Q: The target is a transglycosylase SLT domain-containing protein from Prevotellaceae.

Target sequence: MRIFRSTIIAILMIFIPQFVEAADTEAANSGFNWTPVLNAIIQVESKGNARAVNGPHVGILQISPILVSECNRILRKRGKKKRFSLSDRFSPSKSREMFLLIQSVYNPGNNVERAIRLWNGGVRYSIRKTQGYFNKVMSFL

Starting binder: MNLNLSEKEKKQFESIFKNAKTREEFEKAFEKAMELIDELFEDDDIDRMEAKQELMKYYYSWLKSQ

The two are predicted to dock like this:
């Protein structure tokens, strides 16, 4: 019975194949230099303020609780014992780790535009709704 | 909330949040709730993400009430 699941079901159906493929592309992502893109996103999100709090979004990368949850699910599926707490969002180094972990799963092609739009709009981002954010981040690259 | 949860599942989530009064306590409860979702929907990515998005709506509501 799927009466109450219409919106979320469509989102998850799009990404199920990506979850399977992400494990195979993690090694390819290890050689990509995310630093310029990361620094541009950090500038837009917080101007480097590790103490920034805006509702549910925290730290230099303005990480949401659901992103932390997804990072921990990925670590669990990879057999890792490491876990992130919501307070880790105040750590710049742990925030960067979470960014990289998310890219390894949801952006295996190391696409810069996808990385930027994904961070603003989530895995099912709208190009139109993320256009302003994308333009702003690109202005720092 | 459009997600149709069983009464047992609703009580599990309510118990996790029952004594959370501060933001710190609420966020620790939220971490546990996300872990419970991962356990309940381990092999069902669709239902798992749906449940997490519903839990995020609760998070927003809680923030507004503070």
């Amino acid at each position: 019975m799927r009466i109450f699941r219409s919106t979320i079901i469509a989102i998850l159906m799009i990404f199920i194949p990506q979850f399977v493929e992400a494990a195979d592309t993690e090694a390819a992502n290890s050689g990509f230099n995310w630093t310029p893109v990361l620094n541009a996103i950090i500038q837009v999100e917080s101007k480097g303020n590790a103490r920034a709090v805006n509702g549910p979004h925290v730290g230099i990368l303005q990480i949401s609780p659901i992103l932390v949850s997804e990072c921990n699910r990925i670590l669990r599926k990879r057999g890792k014992k490491k876990r992130f707490s919501l307070s880790d969002r105040f750590s710049p180094s742990k925030s960067r780790e979470m960014f990289l972990l998310i890219q390894s799963v949801y952006n295996p092609g190391n696409n810069v535009e996808r990385a930027i739009r994904l961070w603003n709009g989530g895995v099912r981002y709208s190009i139109r709704k993320t256009q302003g954010y994308f333009n702003k981040v690109m202005s720092f690259l | 909330m459009n997600l149709n949860l069983s009464e047992k599942e609703k009580k599990q989530f309510e118990s996790i949040f029952k004594n959370a009064k501060t933001r710190e306590e609420f966020e620790k409860a939220f971490e546990k709730a996300m872990e419970l979702i991962d356990e309940l929907f381990e092999d069902d990515d669709i239902d798992r993400m749906e449940a997490k998005q519903e839990l995020m709506k609760y998070y927003y509501s809680w923030l507004k009430s503070q």

A: All structures and binding effects discussed here are predicted rather than measured.

Q: Would E27A make the binder stronger or weaker?

A: Weaker, by prediction. Binder E27 rests against target L86 and forms a salt bridge with target R89. Alanine keeps neither contact, which probably explains the loss, and the binder shifts. The starting design remains the running best.

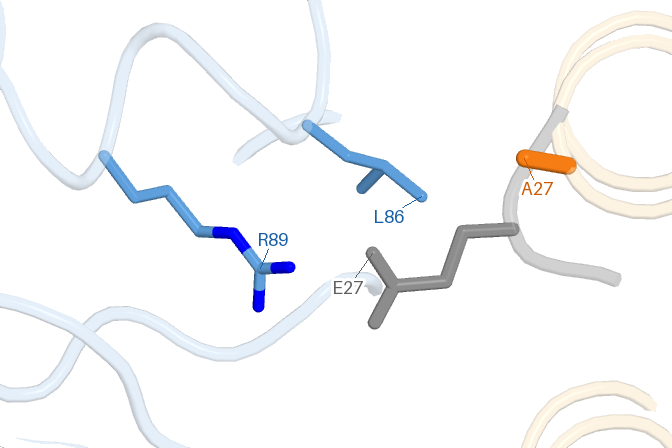
Binder mutation E27A, with the old side chain gray, the new one orange, and target L86 and R89 blue. Dashes in these pictures mark polar contacts in a single prediction; a bond that most other predictions lack is treated as absent in the text.

Q: What happens to affinity when M49R and K52Q are introduced?

A: Predicted affinity rises, making this candidate the running best. The binder repositions, and its residue 49 trades target L12 for I14 and F15, hydrogen bonding to the I14 backbone. Binder Q52 keeps lysine's contacts with target I66 and S69 while removing a positive charge near target R73. That may ease repulsion, but binder R49 adds a charge nearby, and neither mutation can be credited alone.

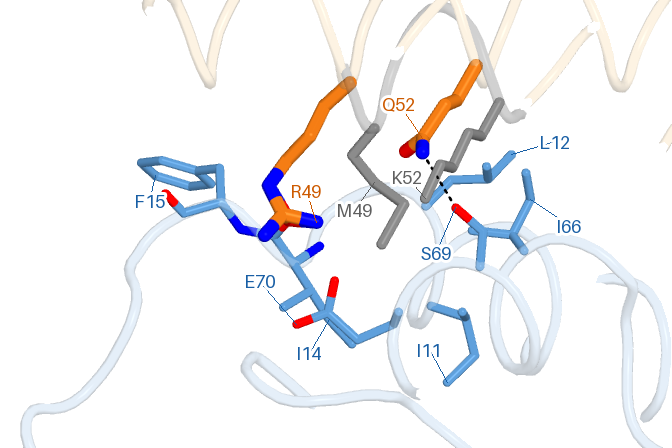
M49R and K52Q, with target residues including L12, I14, F15, I66 and S69.

Q: Verdict on E31D with R48Y?

A: Beneficial in the predictions, so both carry forward. The shorter binder D31 retains the hydrogen bond to target L86's backbone. Binder Y48 lies against target R73 and R76, plausibly suiting this positive patch better than arginine. As the pose adjusts, binder D38 also gains a salt bridge to target R83.

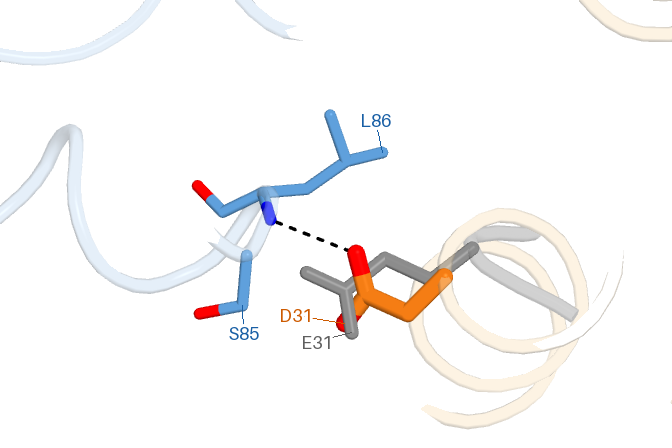
E31D beside target S85 and L86.

Q: What does Q53Y do to affinity?

A: Nothing meaningful; predicted affinity holds steady. Binder residue 53 loses touch with target F15, while binder D45 gains contacts with target R76 and K77, perhaps compensating. The running best keeps Q53.

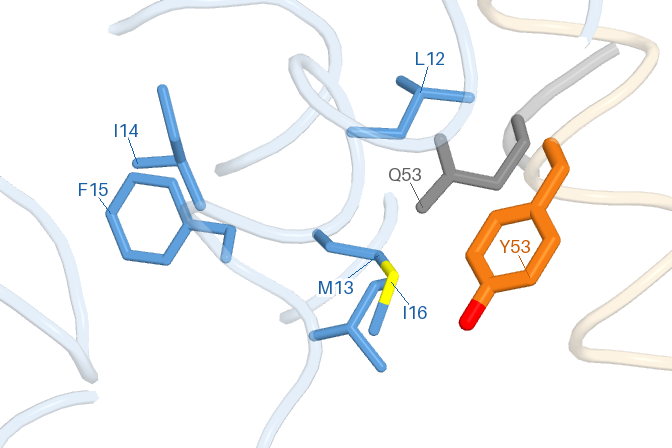
Q53Y with target residues L12 through I16.

Q: Does E42P cost us anything in binding?

A: No, it gains predicted binding and joins the running best. In the binder's loop, E42 only grazes target R76, whereas P42 hydrogen bonds to it through the backbone. Binder D45 also forms salt bridges with target R76 and K77. Proline restricts the backbone and may hold the loop in a suitable shape.

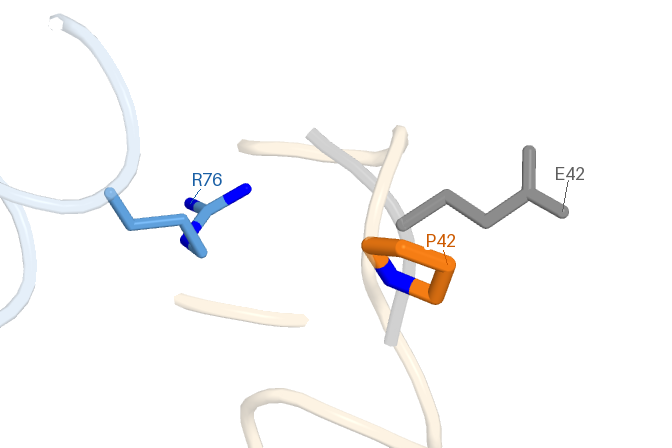
E42P beside target R76.

Q: With F30Y and D38E, would you call the binder stronger or weaker?

A: Much weaker, as modelled, so neither is kept. Binder Y30 adds a hydrogen bond to target S69, but binder M34 loses target S69 and L86 as the pose changes. Binder E38 pairs with target R83 but gives up R76. Either mutation could contribute.

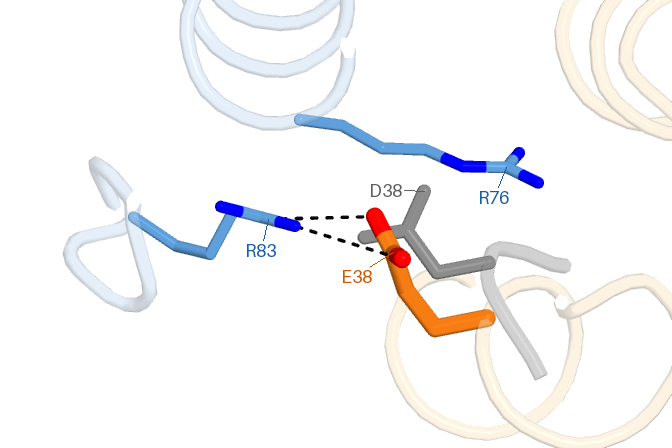
D38E beside target R76 and R83.

Q: What happens to affinity with E24K and F30Y?

A: Computed affinity falls, and the running best stands. Binder residue 24 has no lasting target contact in either form. Binder Y30 again bonds to target S69 while binder M34 loses S69 and L86, suggesting that the added hydroxyl disturbs neighboring packing.

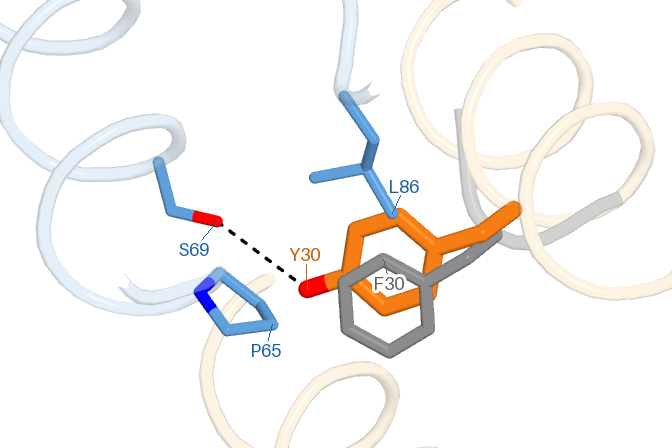
F30Y among target P65, S69 and L86.

Q: Your verdict on F41S plus R49Y?

A: Strongly detrimental to predicted binding; both are dropped. In the running best, binder R49 forms a salt bridge with target E70 and leans on target R73. Tyrosine keeps only the R73 contact. Binder S41 gains a backbone hydrogen bond to target R76, which phenylalanine only brushed, but the binder shifts and the lost charge pair may matter more.

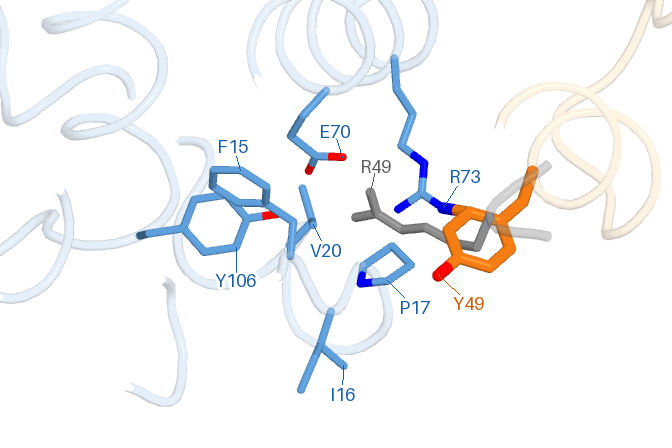
R49Y, with target residues including P17, E70 and R73.

Q: What do L40F and R49Y do to affinity?

A: They lower it in the predictions, leaving the running best unchanged. Binder residue 40 makes no stable target contact before or after. Binder Y49 settles against target P17 instead of E70 and R73, again pointing to the value of the salt bridge.

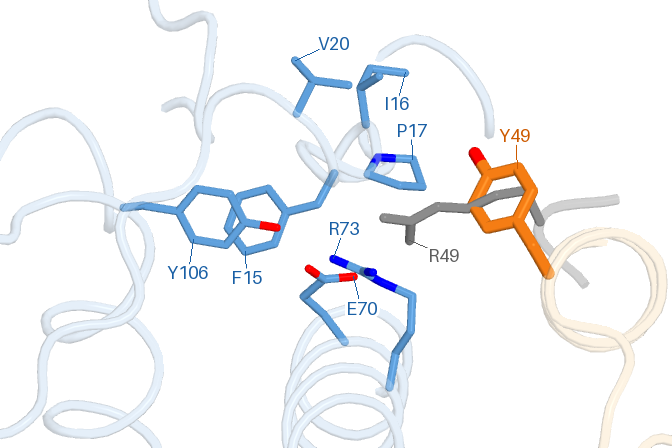
R49Y, with target residues including F15, P17, E70 and R73.

Q: Is there a binding cost to D38E with D47L?

A: Yes, a large predicted one, so neither stays. Binder E38 keeps salt bridges to target R76 and R83 but no longer nestles against R76, and binder M34 loses target S69 and L86. Glutamate's extra length may spoil the fit, although losing the binder's D47 could matter even without a direct contact.

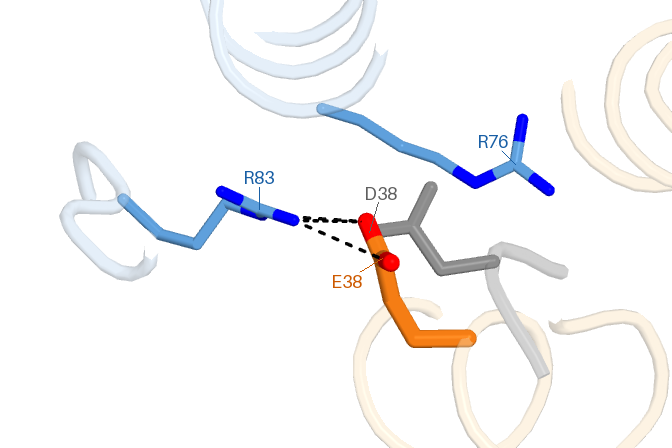
D38E with target R76 and R83.

Q: Would N2A and E27W give a stronger or weaker binder?

A: Far weaker, by prediction, and the candidate is set aside. It cannot be placed reliably on the target, so its contacts are unknown. Binder N2 has no regular contact to lose, making the likelier cause a bulky, neutral tryptophan replacing the partner of target R89.

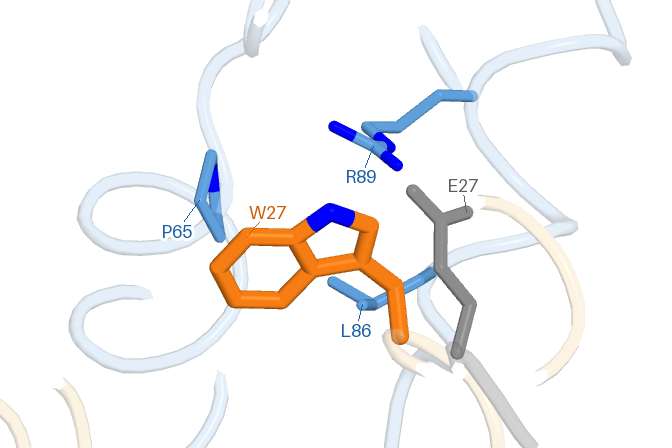
E27W overlaid on the earlier design's pose, with target P65, L86 and R89.

Q: How does affinity respond to R23S and R49M?

A: Predicted affinity falls sharply; neither is retained. Binder S23 loses arginine's hydrogen bond to the target G55 backbone, and binder M49 touches target R73 without pairing with E70. The binder moves, its D44 gaining salt bridges while its D45 loses them, apparently without making up the difference.

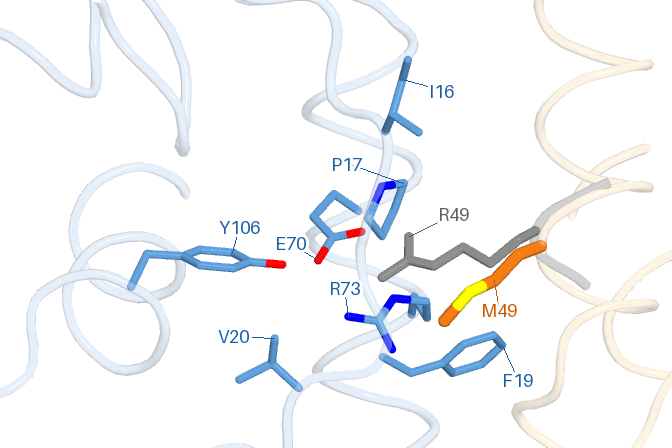
R49M, with target residues including E70 and R73.

Q: Verdict on E27D with Y60F?

A: Very detrimental, as computed, so the running best holds. Binder D27 still meets target L86 and R89, and binder F60 still meets target P56, so these contacts don't explain the drop. Elsewhere, binder M34 loses target L86, and binder D45 loses its salt bridge to target R76.

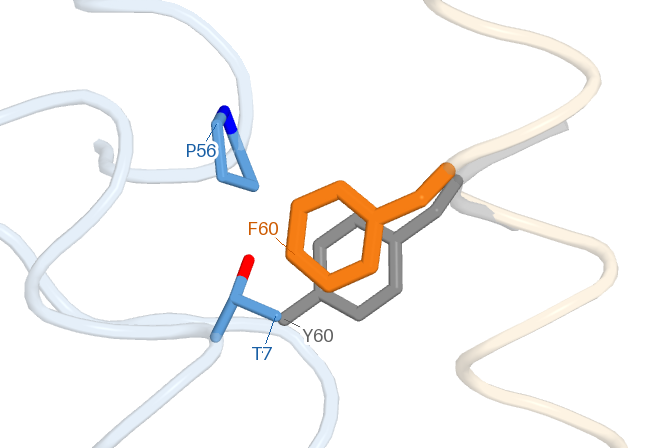
Y60F with target T7 and P56.

Q: What does F30Y alone do to affinity?

A: It lowers predicted affinity, so the binder keeps F30. The ring still touches target L86 and gains a hydrogen bond to target S69, but the pose moves, binder Q52 loses its own bond to S69, and binder M34 leaves L86. The new bond seems not to repay the disruption.

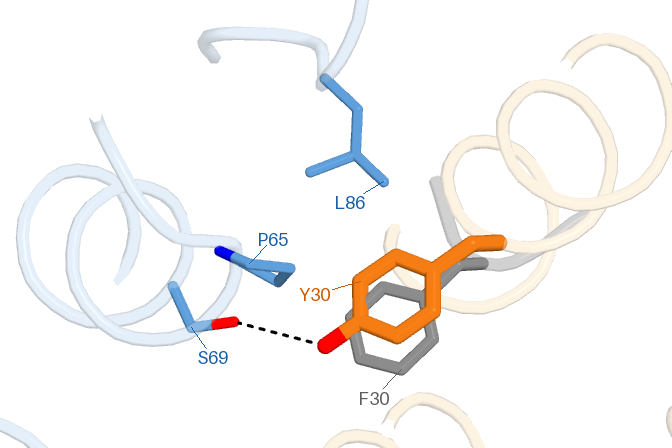
F30Y beside target P65, S69 and L86.

Q: Do D38Y and R49I cost any binding?

A: Yes, much predicted binding is lost, and both are discarded. Binder Y38 exchanges salt bridges to target R76 and R83 for contact with N72 and a hydrogen bond to the S69 backbone. Binder I49 loses target E70 and R73. Removing charge pairs at both positions is the likely cause.

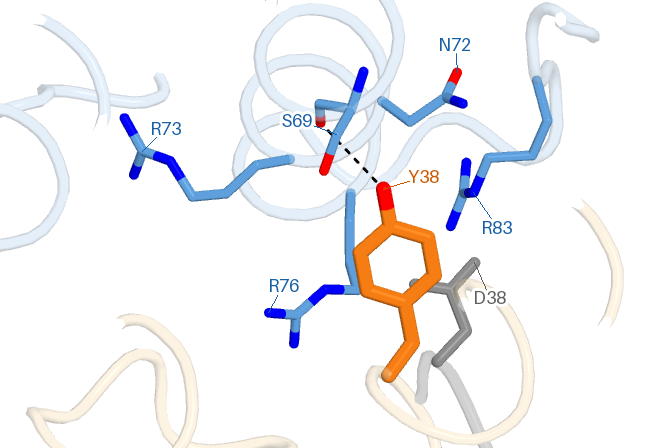
D38Y among target S69, N72, R73, R76 and R83.

Q: Stronger or weaker with L40F and Y60F?

A: Much weaker in the predictions, so neither carries forward. Binder residue 40 still has no persistent target contact, and binder F60 leaves target P56 as the pose changes. Salt bridges from binder D38 to target R83 and binder D45 to target R76 also break. Which mutation drives this is unclear.

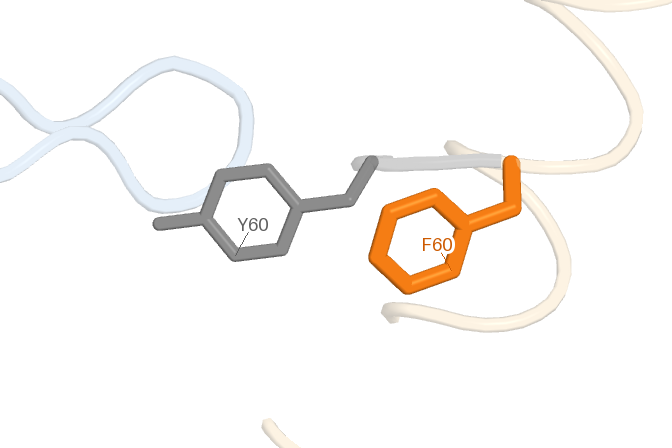
Y60F, with the old binder overlaid on the new pose and no target residue near enough to draw.

Q: What happens to affinity when F30V and Q53F go in?

A: It is expected to fall steeply, and neither is kept. No dependable bound arrangement emerges. Valine may be too small to replace binder F30 against target L86. Binder Q53 has no consistent contact in the running best, though its mutation could still contribute.

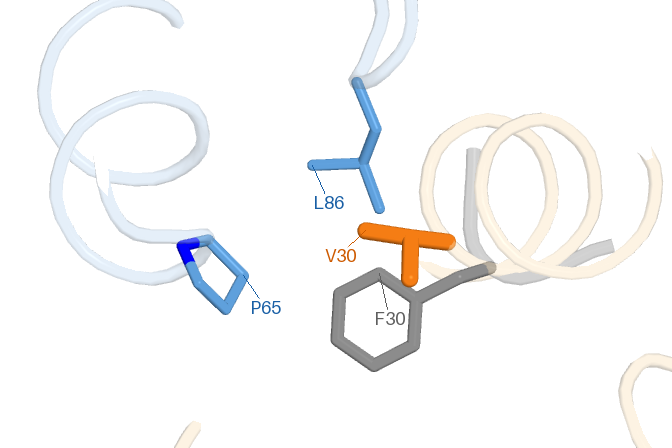
F30V overlaid on the earlier design's pose, with target P65 and L86.

Q: Which candidate is best overall?

A: The one carrying E31D, E42P, R48Y, M49R and K52Q. It is predicted to bind far better than the start, with a confidently modelled interface.

Its sequence: MNLNLSEKEKKQFESIFKNAKTREEFEKAFDKAMELIDELFPDDDIDYREAQQELMKYYYSWLKSQ

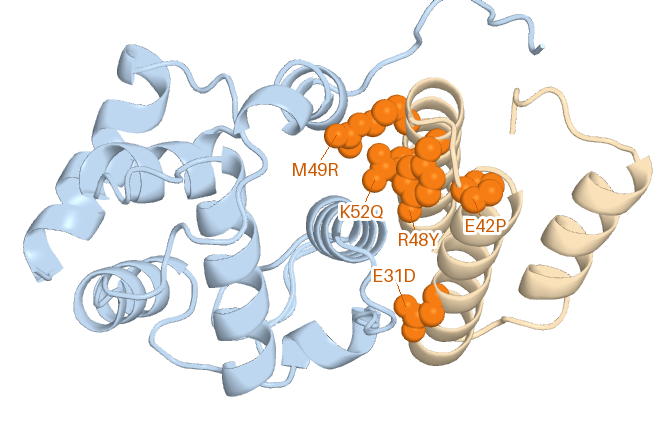
The final complex, with the target pale blue, the binder pale orange and side chains that differ from the start as orange spheres.

Q: What does this target want from a binder?

A: The predictions favor acids facing the target's basic residues: binder E27 at target R89, a short D38 at target R76 and R83, and D45 at target R76 and K77. They favor proline at binder position 42 and neutral Y48 and Q52 in place of positive charges near target R73. Binder R49 is the exception, apparently because it pairs with target E70.

Hydrophobic packing completes the interface, with binder F30 and M34 against target L86, and binder M56, Y59, Y60 and L63 across target P56, P65 and I66. Binder R23 and D31 add hydrogen bonds to the target backbone.

The predictions argue most directly against E27A and F30Y, each seen alone. Other replacements of binder E27 or F30, and changes to D38, L40, R49 or Y60, also fare poorly, even conservative ones, though that evidence comes only from paired mutations.